A tyrosine on a surface loop, next to an arginine and close to an aspartate and a leucine, is the landmark of this site on a cyanobacterial KaiB domain-containing protein. The binder is a nanobody, and both chains are numbered sequentially rather than by an antibody scheme.

Target: MGKDWQFEVYFLPDSRYGGRGMLQELRKLLQQRLGENYELMEIDVGAAPEQAEANRVVAIPTLIRRRPLPECRYLGAIDAAKLDCLLELPTQELQ

Starting nanobody: QVQLVESGGGLVQPGGSLRLSCAASGFTFPIDYMAWFRQAPGKEREGVSWLNSDGSSTTYVDSVKDRFTISRHNANNTVYLQMNMLKPEDTAIYYCAALVLVPGGDTNLLFIYWGQGTQVTVSS

That tyrosine is the target's Y17. The binder's CDR1 and CDR2 meet its loop, CDR3 reaches across I60 to K82, and the framework covers the helical residues P49, E50 and E53. Every structure and effect on binding here is a computed estimate, not a measurement.

## Variant 1

Problem: The binder's N52, in CDR2, hydrogen-bonds to the backbone of target D14. Is N52K deleterious to binding?

Solution: Yes, it is predicted to be, and no reliable binding mode emerges. Despite the acidic neighbor, a charged tip may suit this spot poorly.

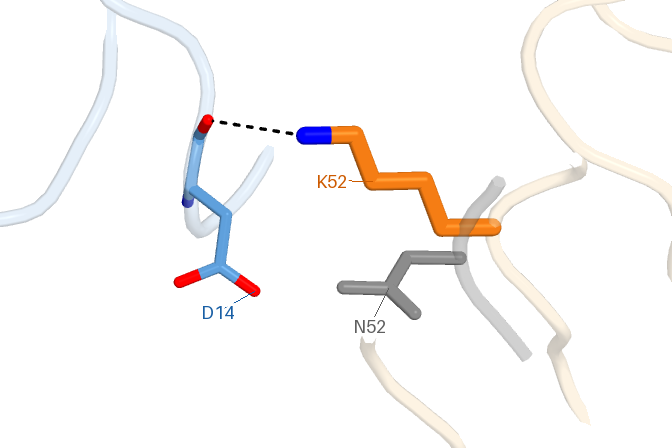
N52K near target D14, with the old side chain gray, the new one orange and the target blue. Throughout, dashed lines are the polar contacts of just the one model drawn; the description keeps to bonds found in a majority of the models.

## Variant 2

Problem: L99, in CDR3, rests against target L12 and V45. Would L99R make a stronger or weaker binder?

Solution: Weaker, by prediction, with the nanobody's placement uncertain. Burying a charge between hydrophobic side chains is probably costly.

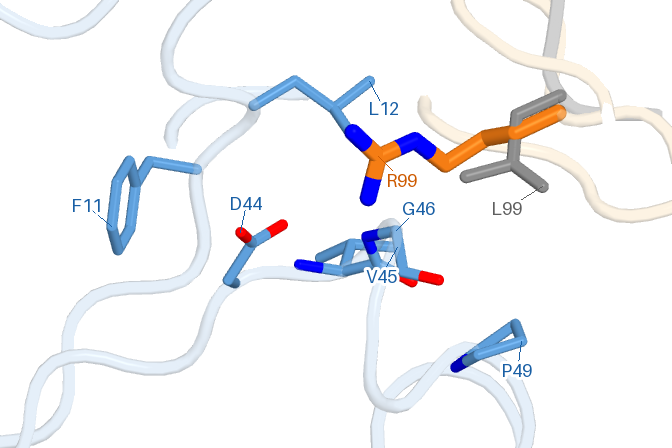
L99R laid onto the earlier design's pose, near target L12, V45 and G46.

## Variant 3

Problem: In CDR3, T107 touches target L75 and G76, while N108 touches Y17 and pairs backbones with I60. Should you worry that T107I with N108Y might wreck binding?

Solution: No, the pair is predicted to enhance it. I107 adds target A59 to its contacts. Y108 keeps the old ones and hydrogen-bonds to the backbone of target R16. More hydrophobic surface may help, though neither substitution is tested alone. Both enter the best design so far.

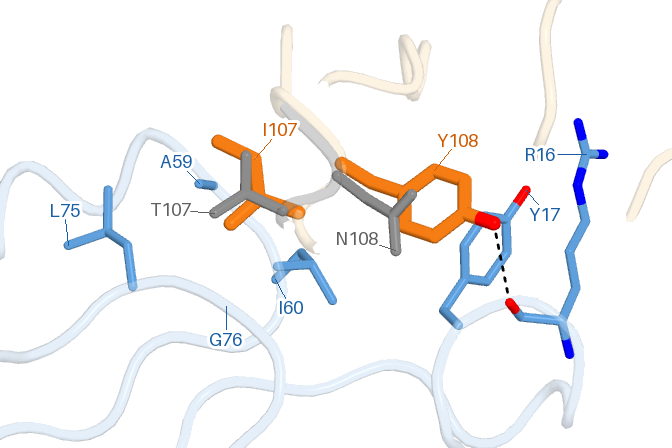
T107I and N108Y among target R16, Y17, A59, I60 and L75.

## Variant 4

Problem: L99 now touches target V45, and L101, also in CDR3, touches L12, Y17 and I60. Weaker or stronger: the binder with L99F and L101N?

Solution: Much weaker in the model, which finds no convincing arrangement. Phenylalanine may crowd the patch, or asparagine may be too polar for it.

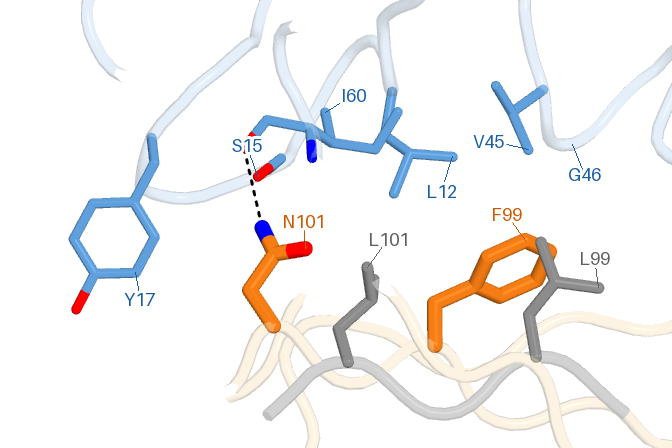
L99F and L101N near target L12, Y17, V45 and I60.

## Variant 5

Problem: The binder's Y108 lies against target Y17 and bonds to the backbones of R16 and I60. Is Y108M deleterious?

Solution: Yes, severely so by prediction, and the docking becomes doubtful. Methionine has neither the ring nor the hydroxyl that seem to suit the Y17 loop.

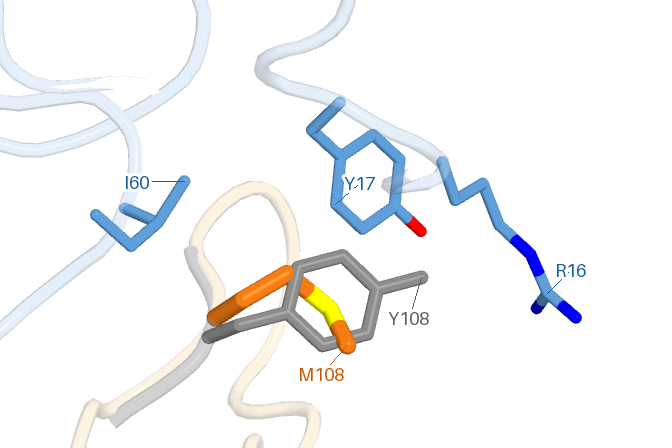
Y108M beside target R16, Y17 and I60.

## Variant 6

Problem: N52 hydrogen-bonds to target D14, while L109 in CDR3 only grazes V58 and A59. With N52S and L109M, would you call the binder stronger or weaker?

Solution: Weaker, as modelled. M109 stays peripheral, and S52 holds no lasting contact with the target. Serine's short reach is the likelier cause, though it is not isolated.

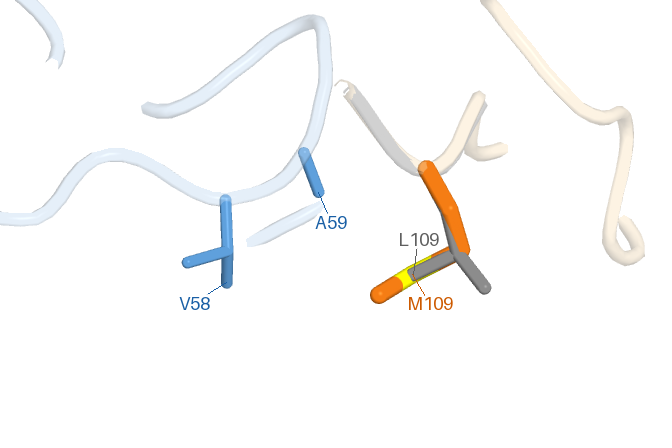
L109M beside target V58 and A59.

## Variant 7

Problem: Y33, in CDR1, leans on target L12. Is there reason to fear Y33W?

Solution: Yes, binding is predicted to worsen sharply, with no settled position for the nanobody. The larger double ring may not fit here.

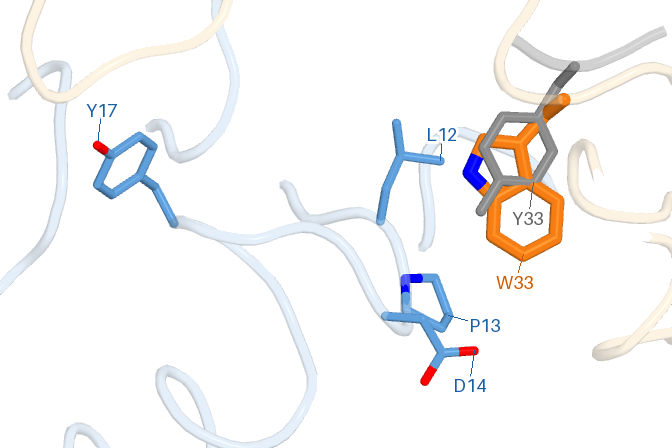
Y33W near target L12, P13, D14 and Y17.

## Variant 8

Problem: Y33G removes that same side chain from beside target L12. Weaker or stronger?

Solution: Much weaker, the prediction says, and the complex is again ill-defined. Glycine probably leaves a gap and may loosen CDR1.

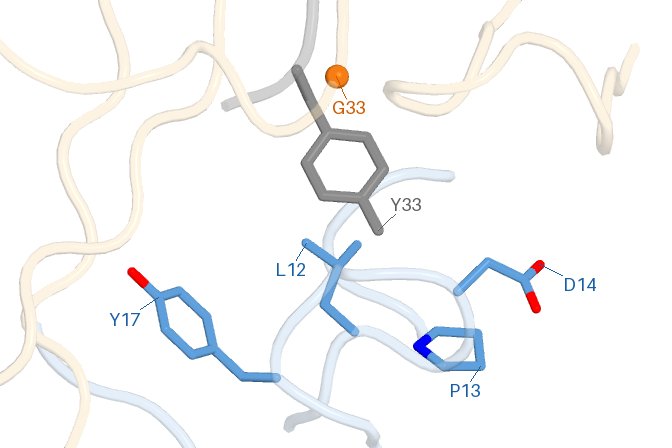
Y33G near target L12, P13, D14 and Y17.

## Variant 9

Problem: L101 touches target L12, Y17 and I60, and I107 touches A59, L75 and G76. Is L101I with I107T deleterious?

Solution: Yes, the predicted loss is large, and no trustworthy contacts remain. Isoleucine branches nearer the backbone than leucine and may fit badly, while returning to threonine sheds hydrophobic surface. Either could be responsible.

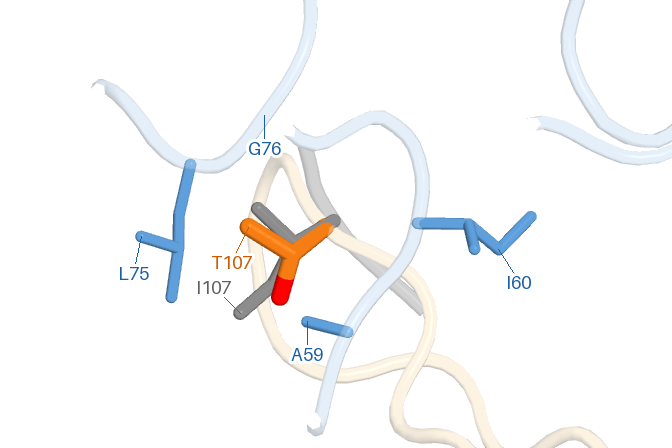
I107T near target A59, I60, L75 and G76.

## Variant 10

Problem: Y108L replaces the binder's ring beside target R16, Y17 and I60. Would the result be stronger or weaker?

Solution: Far weaker by prediction, without a dependable pose. As with methionine, hydrophobicity alone seems insufficient.

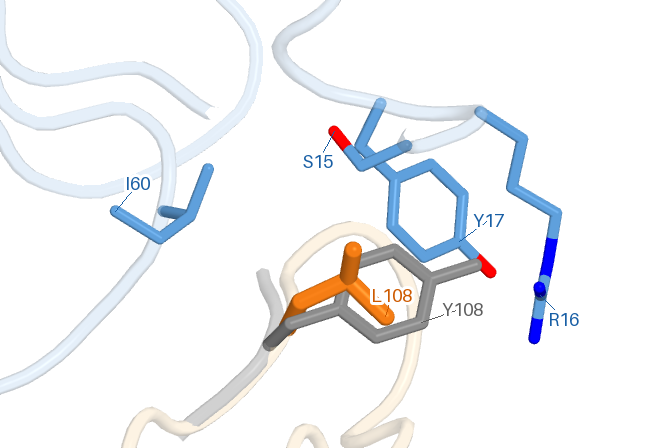
Y108L near target S15, R16, Y17 and I60.

## Variant 11

Problem: Y108 sits by target Y17, and I112 in CDR3 meets P49 and E53. Should Y108L together with I112L worry you?

Solution: Yes, modelled binding drops steeply and the interface is unresolved. Y108L does this alone, so all we learn of I112L is that it offers no rescue.

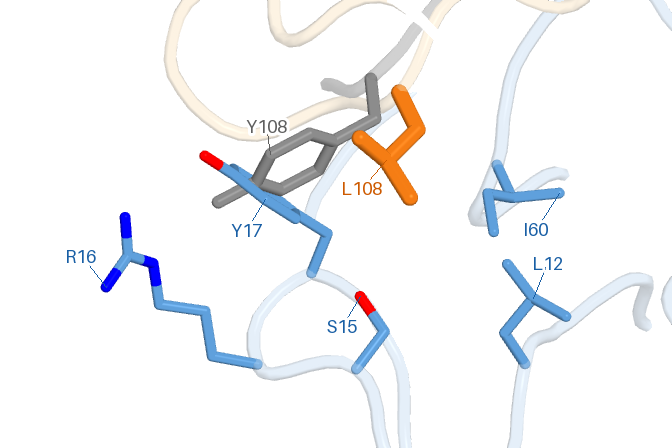
Y108L near target L12, R16, Y17 and I60.

## Variant 12

Problem: Y108S and I112L alter the same contacts, at the target's Y17 loop and P49 helix. Weaker or stronger?

Solution: Much weaker is the prediction, with placement unclear. Serine's hydroxyl probably cannot reach as far as tyrosine's, though I112L may share the blame.

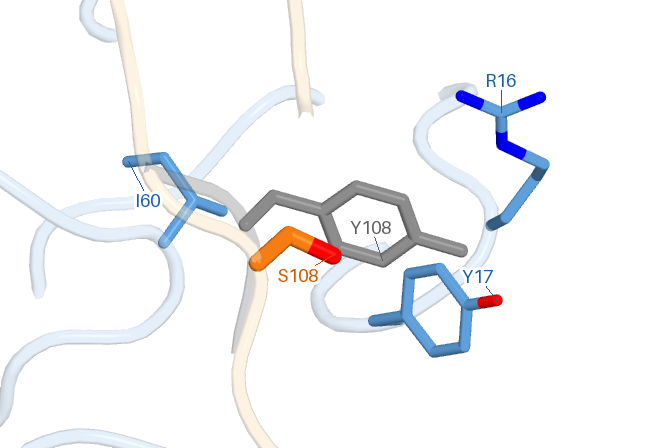
Y108S beside target R16, Y17 and I60.

## Variant 13

Problem: The binder's L101 nestles among target L12, Y17 and I60. Is L101Y deleterious?

Solution: Yes, markedly so in the model, which cannot place the binder with assurance. The space probably cannot take an aromatic ring.

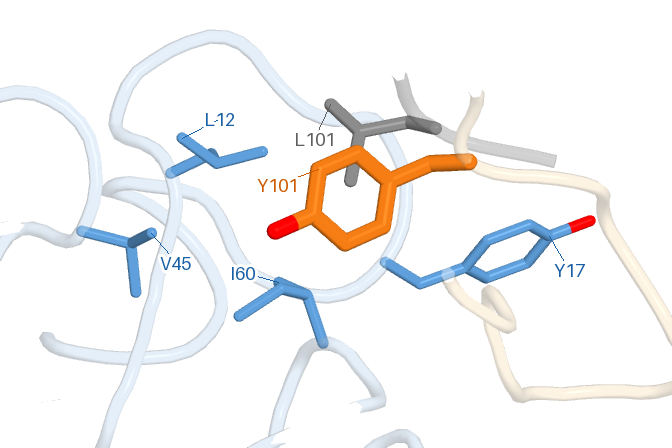
L101Y among target L12, Y17, V45 and I60.

## Variant 14

Problem: L101D puts an aspartate against those same three target residues. Stronger or weaker?

Solution: Far weaker, as computed, with no credible binding mode. The size is similar, but a carboxylate would likely give up water for mostly nonpolar neighbors.

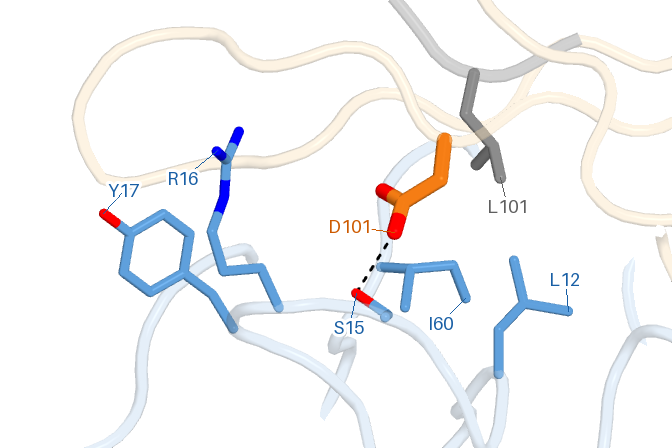
L101D near target L12, R16, Y17 and I60.

## Variant 15

Problem: N52M removes the amide that hydrogen-bonds to target D14. Might that wreck binding?

Solution: No, it is predicted to improve it. M52 reaches target Y17, and the binder's D54 gains a salt bridge to R16, although L110 loses touch with I60. A long, uncharged side chain seems to offer packing that lysine and serine cannot. M52 is carried forward.

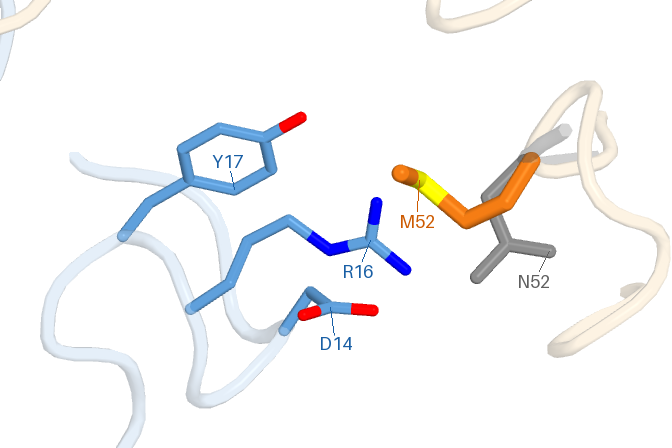
N52M beside target D14, R16 and Y17.

## Variant 16

Problem: With M52 in place, Y33 touches target L12 and G46. Weaker or stronger: the binder with Y33L?

Solution: Much stronger, by prediction. L33 keeps the G46 contact. Both it and L101 let go of target L12, while M52 gains L12 and D14. Leucine plausibly leaves room for methionine while filling space that glycine would leave empty. L33 joins the best design so far.

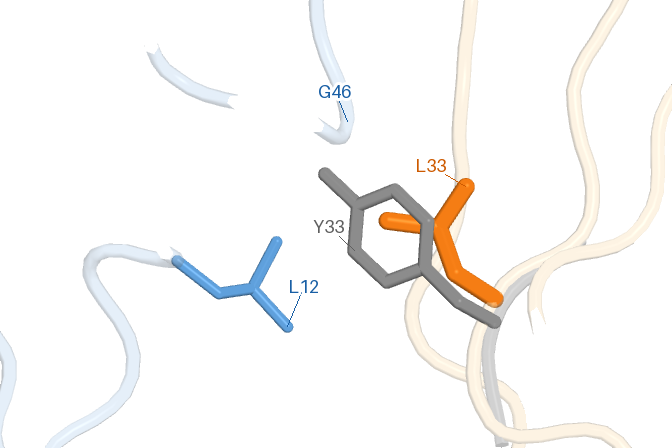
Y33L beside target L12 and G46.

## Variant 17

Problem: The binder's I112 rests on target P49 and E53. Is I112L alone deleterious?

Solution: Yes, the predicted loss is large. L112 touches the same two residues, and the binder's F37 loses target A47. So small a change in contacts does not readily explain the drop.

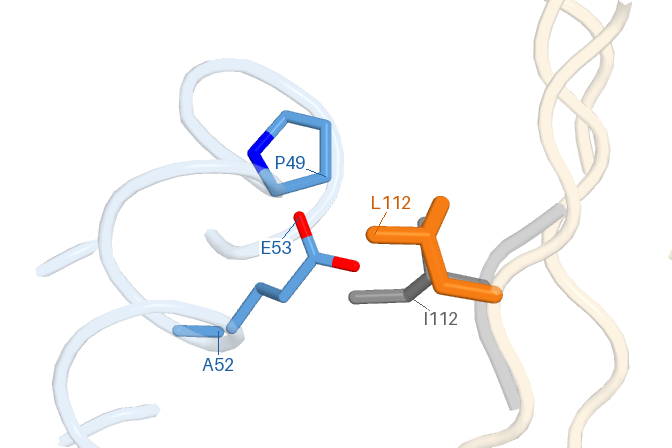
I112L against target P49, A52 and E53.

## What the predictions favor

The best design overall is variant 16, carrying Y33L, N52M, T107I and N108Y. It is predicted to bind far better than the start, with a confidently modelled interface.

Final nanobody: QVQLVESGGGLVQPGGSLRLSCAASGFTFPIDLMAWFRQAPGKEREGVSWLMSDGSSTTYVDSVKDRFTISRHNANNTVYLQMNMLKPEDTAIYYCAALVLVPGGDIYLLFIYWGQGTQVTVSS

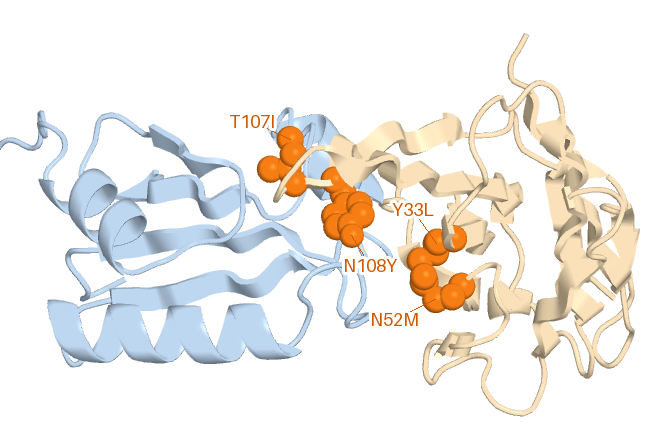
The final complex, with the target pale blue, the binder pale orange and the changed side chains as orange spheres.

The predictions favor surrounding the target's Y17 with uncharged side chains of the right shape. On the binder, that means leucine at 101, a long, flexible methionine at 52, and tyrosine at 108, which also bonds to the target's R16 backbone. Beside M52, position 33 does best with a medium-sized leucine against target G46.

Elsewhere the favored binder keeps L99 against target V45, I107 against A59 and L75, and I112 against P49 and E53. Its modelled interface also includes backbone pairing of Y108 and L110 with target I60 and V58, salt bridges from D54 and D106 to target R16 and K82, and framework F37, R45 and W114 over the P49 helix, though these interactions are not tested separately.

The predictions argue against a positive charge at binder positions 52 and 99, aspartate or tyrosine at 101, tryptophan or glycine at 33, and trading the ring at 108 for methionine or leucine. Shape appears to matter as much as hydrophobicity, since even leucine in place of isoleucine at 112 is strongly disfavored.